# Nanobody substitutions against L-rhamnose 1-epimerase

The target is bacterial L-rhamnose 1-epimerase: MSPRAPQRHAFVVGVRPEHRERYLDLHRAVWPQVEQTLREANITNYSIFLTGDTLFAYYEYVGDDHEADLARVAADPVSQEWWTHTDPCQRRIAEERVPGALWQPIDEIWHLS

The starting nanobody, numbered sequentially along its chain, is: EVQLLESGGGEVQPGGSLRLSCAASGFFTKYDLYSWYRQAPGKQREWVSVIVGEDVTYYAESVKGRFTISRDNAKNTLYLQMSSLRAEDTAVYYCAKMLYWFFSLSDEYWGQGTLVTVKP

The two are predicted to dock like this:
Amino acid sequence: MSPRAPQRHAFVVGVRPEHRERYLDLHRAVWPQVEQTLREANITNYSIFLTGDTLFAYYEYVGDDHEADLARVAADPVSQEWWTHTDPCQRRIAEERVPGALWQPIDEIWHLS
Amino acid sequence: EVQLLESGGGEVQPGGSLRLSCAASGFFTKYDLYSWYRQAPGKQREWVSVIVGEDVTYYAESVKGRFTISRDNAKNTLYLQMSSLRAEDTAVYYCAKMLYWFFSLSDEYWGQGTLVTVKP
């Protein structure tokens, strides 16, 4: 049995300065069911970093069907409720590669395993 | 521009069935999240059901086992099949579309609503 090589995904979004502390507070105690839904979706090594007013997210996907697993996360009512708290803290960035989305994908230009 | 048009509402006796439709304009994407909501007179709008992609579905506890959400991709239409209807199901039913993209929701679009009345 060979392990599946992880897919790496990275994103950026702005944080509203007036909601920065709220955003940090939320992430000190992410709801356990939100965390479990992400684990069940084969998402691992998921980190969010902050510099200035910019959030960077990175995660690795180790499952068999990323699209289907993301759909399961999207449909989870507890995760949707969680996003009603985090989404208002976030700010769209000027360069929208995915029109209308908060988180914007960024390119991986180099990798060392 | 996304437009959502509900139909299929009407009056029904308790225990009856109705099928609501929501015709959606524009392209379907795998990141589209489609939901049914309802609002009874004097109450806040409440979530009823959601479908993501072709068959990932969830239901509010109050409707679980009685309502079924589905999608016909060829017709770009969502359905809510309602059975075993009760007086408390009387409400205006709305469909909504949201863009789900990597752990966030944006770009909400709402229909005008269709009235379902379950007679006492």

Structures and outcomes alike come from a prediction model's assessment of the interface, with nothing measured in a laboratory.

## CDR2 and the CDR3 loop

The first candidate, Val52Ala in the binder's CDR2, is predicted to improve binding and becomes the baseline. Valine lies against the target's helical Ala71, Ala74 and Ala75, whereas alanine reaches only Ala71. In CDR3, Tyr100 gains target Ala71, and Phe102 trades target Leu70 for Tyr46 and Ala57. A smaller side chain against the helix may let the loop settle differently.

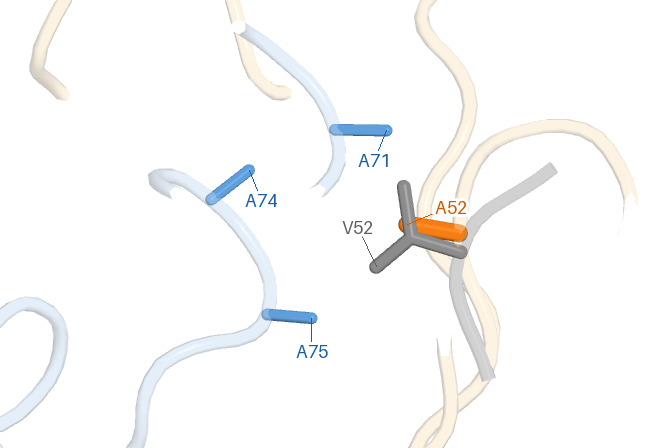
Val52Ala beside target Ala71, Ala74 and Ala75, with the old side chain gray, the new one orange and target residues blue. Each close-up shows one of several predicted models, with close polar atoms joined by dashes; the text follows the consensus of the predictions, so the two can differ.

Pairing Phe103Leu with Ser104Gly in CDR3 scores far below the baseline. Binder Phe103 normally fills a hydrophobic pocket that includes target Tyr46 and Trp83, while Ser104 only grazes the target. The variant cannot be placed reliably, so its contacts are unknown. A smaller anchor and a more flexible backbone could both contribute.

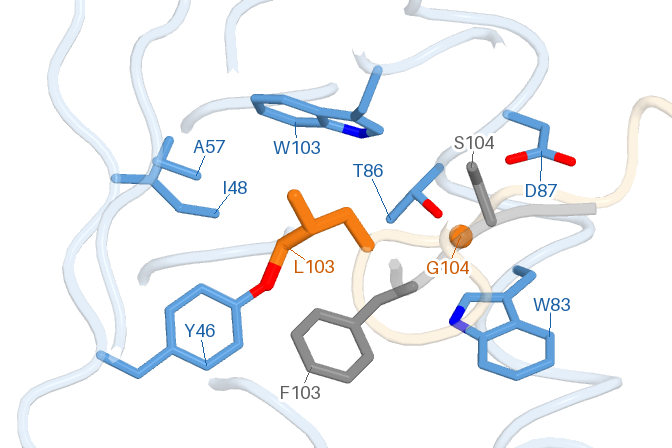
Phe103Leu and Ser104Gly near target Tyr46, Trp83, Asp87 and Trp103.

Tyr58Asn in CDR2 and Trp101Phe in CDR3 together come out far ahead in the prediction, and both are kept. Tyrosine rests on target Ala75, Asp76 and Pro77; asparagine touches just Ala75 but hydrogen-bonds to its backbone. Phenylalanine retains tryptophan's mostly nonpolar target neighbors and adds Gln104, giving up a hydrogen bond to the target's Trp103 backbone. Binder Tyr100 also gains a hydrogen bond to the backbone of target Leu70. This comparison cannot divide the credit between the substitutions.

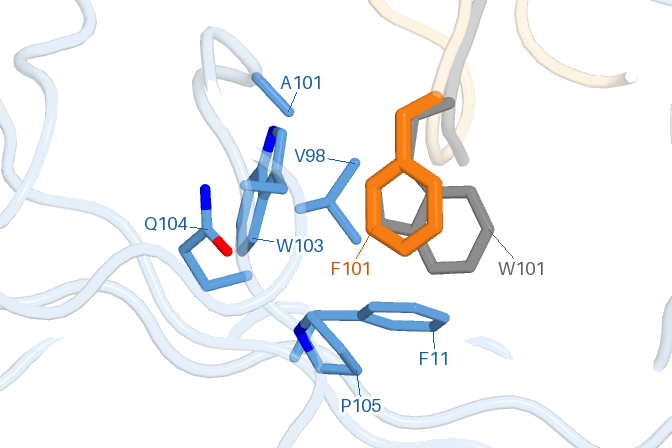
Trp101Phe among target Phe11, Val98, Ala101, Trp103, Gln104 and Pro105.

Reversing one of them, Phe101Trp, is computed to be unfavorable, so phenylalanine stays. Tryptophan occupies the same patch but loses target Gln104 and does not recover its earlier hydrogen bond. With binder Asn58 unchanged, this isolates a benefit from Phe101, perhaps because its smaller ring fits more easily.

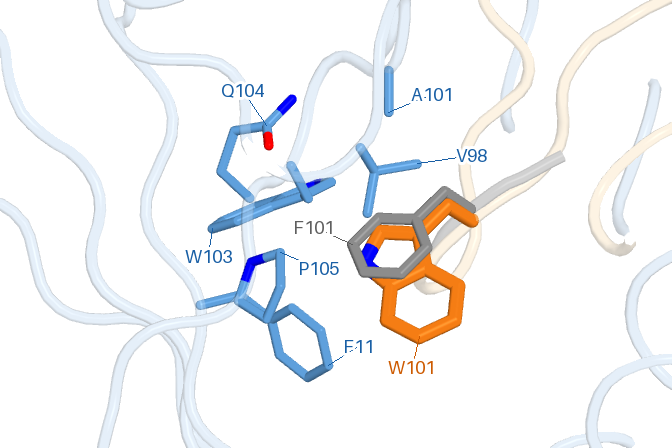
Phe101Trp with target Phe11, Val98, Trp103, Gln104 and Pro105.

## Around the hydrophobic pocket

Tyr31Glu in CDR1, combined with Phe102Val in CDR3, is predicted to impair binding severely. In the baseline, Tyr31 touches target Val98, and Phe102 nestles among target Phe11, Tyr46, Ala57, Tyr59 and Trp103. No trustworthy arrangement emerges for the variant. Placing a charge near valine or shrinking a hydrophobic side chain could be costly, but the effects cannot be separated.

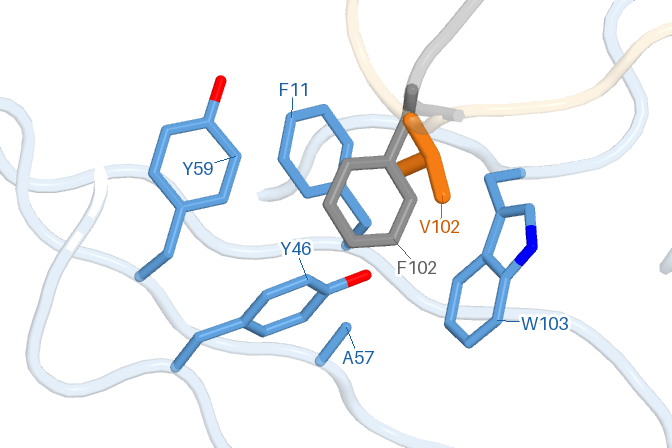
Phe102Val amid target Phe11, Tyr46, Ala57, Tyr59 and Trp103.

Phe102Ile alone scores about level with the baseline and is not adopted. Isoleucine keeps target Phe11 and picks up Leu70, losing the ring's other partners. This position apparently does not need an aromatic side chain.

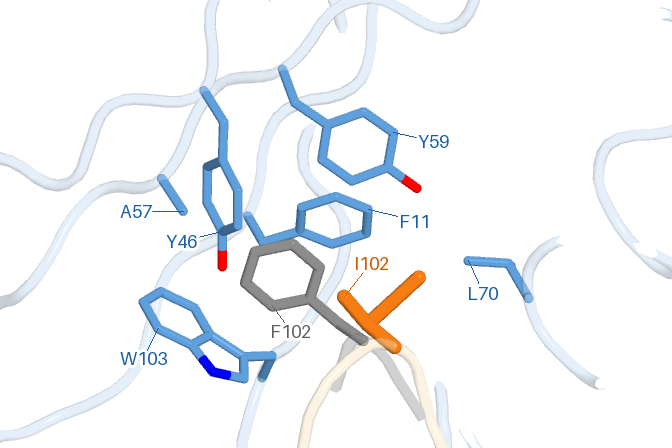
Phe102Ile with target Phe11, Tyr46, Tyr59, Leu70 and Trp103.

At the adjacent position, Phe103Leu by itself is disfavored by the calculation. Leucine preserves the backbone hydrogen bond to target Trp83 and still meets Leu38, Tyr46 and Val73, but no longer reaches Ile43, Tyr59 or Leu70. It probably leaves the pocket underfilled.

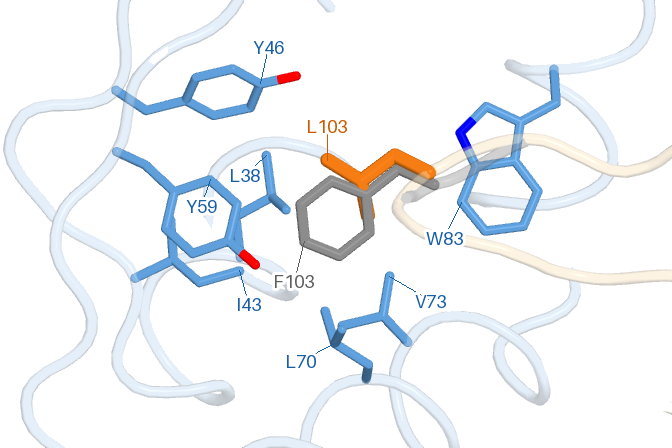
Phe103Leu among target Leu38, Ile43, Tyr46, Tyr59, Leu70, Val73 and Trp83.

Phe102Pro scores above the baseline and is carried forward. Proline retains target Phe11, Tyr59 and Trp103, exchanging Tyr46 and Ala57 for Leu70. Nearby, binder Tyr100 regains target Ala71 but loses Trp83 and its hydrogen bond to Leu70. These exchanges do not clearly explain the gain. Proline restricts the backbone and may hold the loop in a suitable turn.

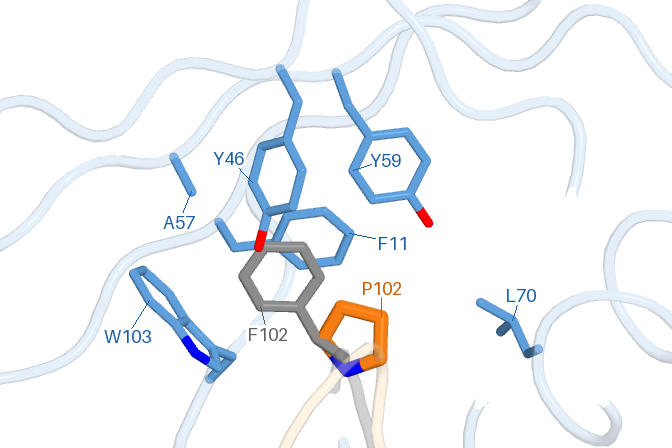
Phe102Pro beside target Phe11, Tyr46, Ala57, Tyr59, Leu70 and Trp103.

With Phe103Tyr, the design comes out far behind the new baseline in the prediction. Tyrosine keeps the same pocket neighbors and the backbone hydrogen bond to target Trp83, so the contacts offer no explanation. Its added hydroxyl may crowd the pocket or be buried without a partner to replace water.

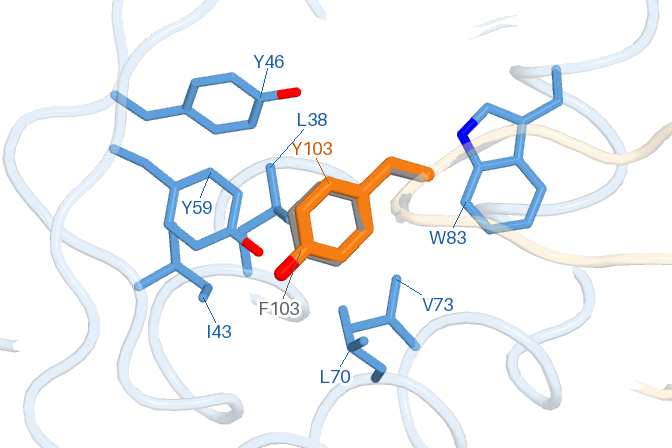
Phe103Tyr surrounded by target Leu38, Ile43, Tyr46, Tyr59, Leu70, Val73 and Trp83.

## The pocket's rim

Ser104Asn in CDR3 leaves predicted binding essentially unchanged, and serine is retained. Where serine only brushes the surface, asparagine hydrogen-bonds to target Asp87, Gln90 and the Trp103 backbone, and touches Leu102. The new bonds may merely repay the cost of stripping water from these polar groups.

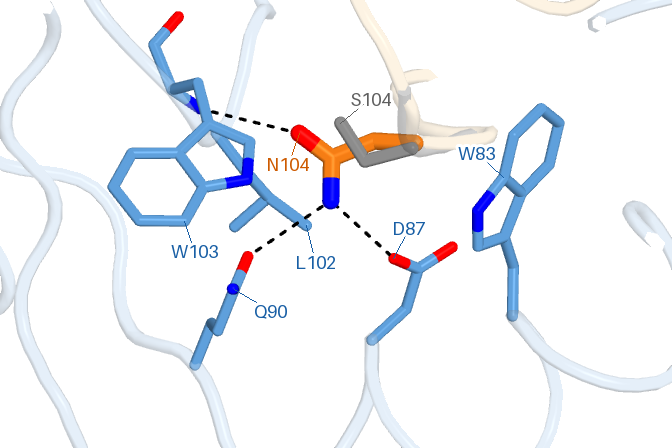
Ser104Asn near target Trp83, Asp87, Gln90, Leu102 and Trp103.

A larger residue at the same site, Ser104Tyr, is computed to be strongly unfavorable. Tyrosine lies against target Ala101 and Leu102 and hydrogen-bonds to the target backbone at Gly100 and Leu102. However, binder Phe101 swaps target Ala101 for Leu70, and binder Pro102 loses target Tyr59 and Leu70. The bulky ring seems to displace the neighboring stretch of the loop.

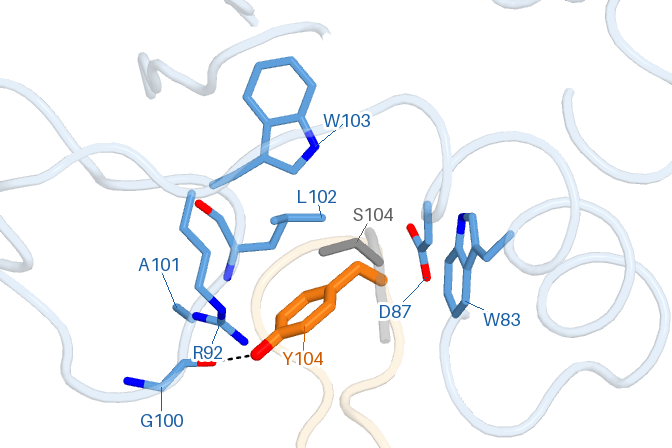
Ser104Tyr near target Asp87, Arg92, Gly100, Ala101 and Leu102.

## CDR2 against the target helix

The CDR2 pair Val50Leu and Ala52Val scores below the baseline. Leucine touches target Ala75 just as valine does, and the restored Val52 again reaches target Ala74 and Ala75. Meanwhile, framework Trp47 loses target Pro77, and binder Pro102 loses target Tyr59. Extra bulk may prop the binder away from the helix, which agrees with the Val52Ala result, although leucine's own effect is unknown.

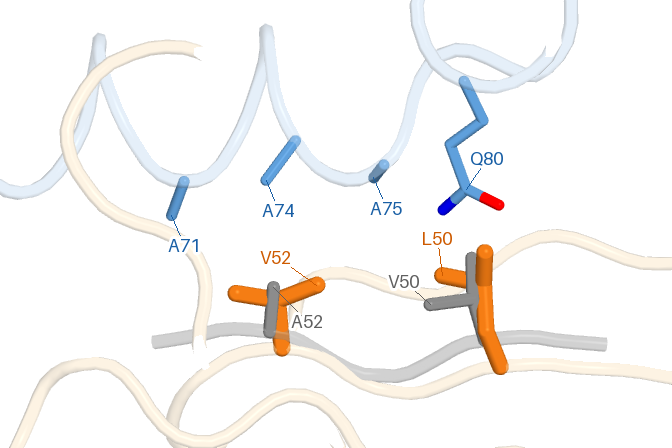
Val50Leu and Ala52Val facing target Ala71, Ala74, Ala75 and Gln80.

Val50Pro is computed to be roughly neutral, and the baseline stands. Proline maintains the contact with target Ala75, while binder Trp47 gains target Ala75, Asp76 and Gln80. That wider footprint brings no evident advantage.

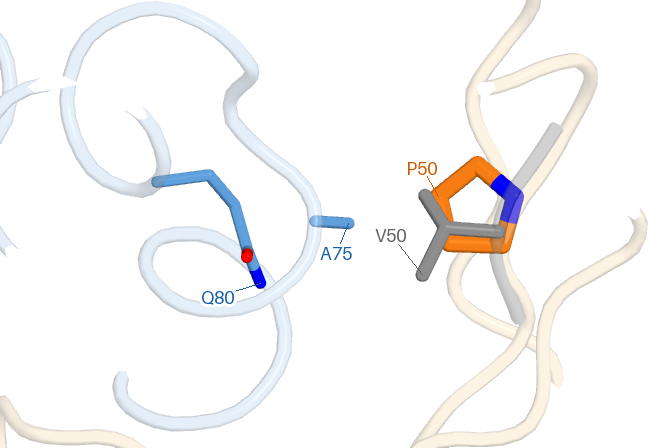
Val50Pro beside target Ala75 and Gln80.

## CDR1 and CDR3

The candidate carrying Lys30Asn in CDR1 and Phe103Lys in CDR3 is heavily disfavored by the calculation. It removes both the lysine that forms a salt bridge with target Glu67 and the ring that fills the pocket. Its placement is too uncertain to assign new contacts. Burying a charge among hydrophobic residues is a plausible cause, but neither substitution is tested alone.

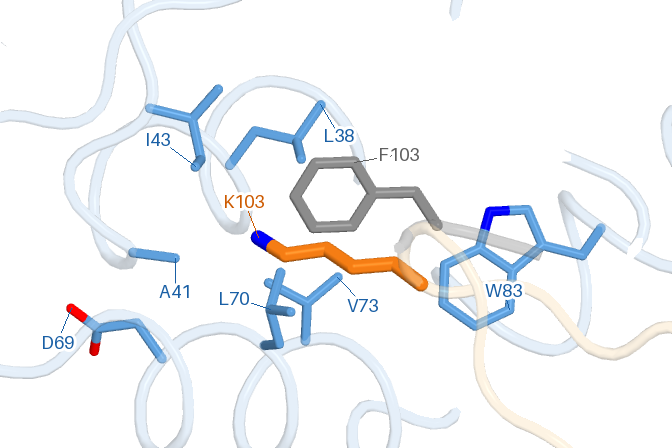
Phe103Lys, overlaid on the baseline's pose, with target Leu38, Ile43, Asp69, Leu70, Val73 and Trp83.

Thr29Ile in CDR1 plus Glu108Pro in CDR3 is predicted to impair binding greatly. Neither position makes sustained contact with the target before or after. Yet binder Phe101 loses target Ala101, and binder Ser106 loses its hydrogen bond to the backbone of target Gly100. An indirect change in loop shape, from either substitution or both, may be responsible.

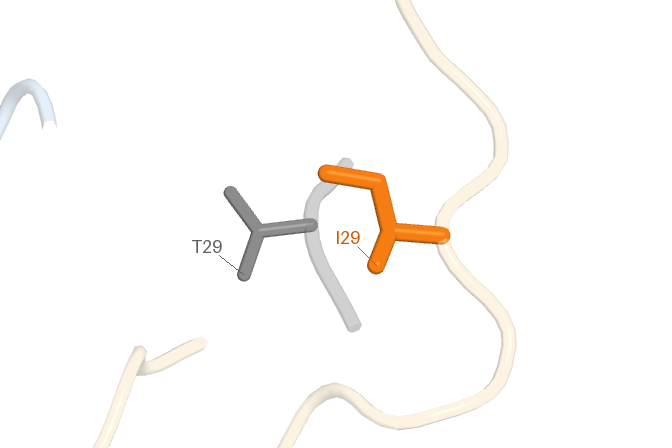
Thr29Ile, with no target residue close enough to be drawn.

Phe101Leu in CDR3 comes out behind in the prediction. Leucine still meets target Phe11, Val98 and Ala101 but misses Pro105, and binder Pro102 loses target Trp103. Taken with the tryptophan result, this suggests that phenylalanine's intermediate size best matches the patch.

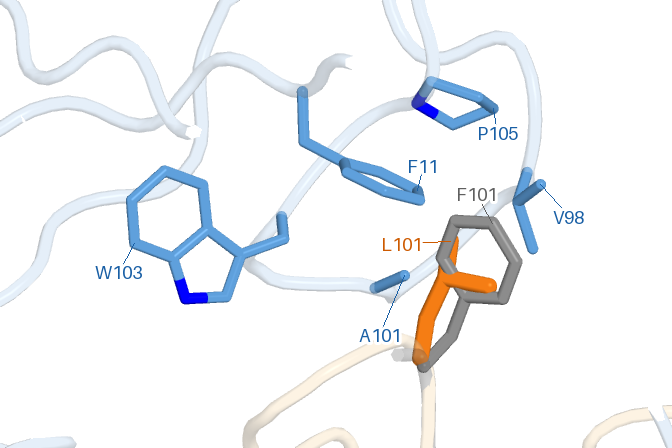
Phe101Leu among target Phe11, Val98, Ala101, Trp103 and Pro105.

## The whole interface

The best design carries Val52Ala, Tyr58Asn, Trp101Phe and Phe102Pro. It scores far above the starting nanobody, and its interface is predicted with confidence.

Its sequence is: EVQLLESGGGEVQPGGSLRLSCAASGFFTKYDLYSWYRQAPGKQREWVSVIAGEDVTNYAESVKGRFTISRDNAKNTLYLQMSSLRAEDTAVYYCAKMLYFPFSLSDEYWGQGTLVTVKP

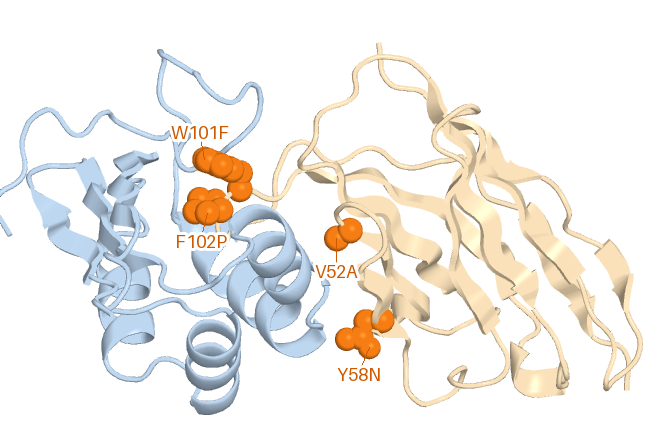
The final complex, with the target pale blue, the binder pale orange and side chains that differ from the start as orange spheres.

The predictions favor a hydrophobic CDR3 tip with closely fitted side chains. Binder Phe103 anchors it in the pocket formed by target Leu38, Ile43, Tyr46, Tyr59, Leu70, Val73 and Trp83. Phenylalanine is also preferred at binder position 101, against target Phe11, Val98, Ala101 and Pro105. Between them, proline is favored at 102, where phenylalanine and isoleucine perform alike.

Along the target helix, the calculation favors a small alanine at binder position 52 and accepts valine or proline at 50. Binder Asn58 and Ser106 hydrogen-bond to the target backbone, and Lys30 pairs with target Glu67, though their individual contributions are untested.

The predictions argue against leucine or tyrosine at binder position 103, leucine or tryptophan at 101, and a bulky ring at 104, where serine or asparagine suffices. They also discourage the combined changes at 29 and 108, away from the target. Throughout, side-chain fit and loop shape appear to matter more than added contacts.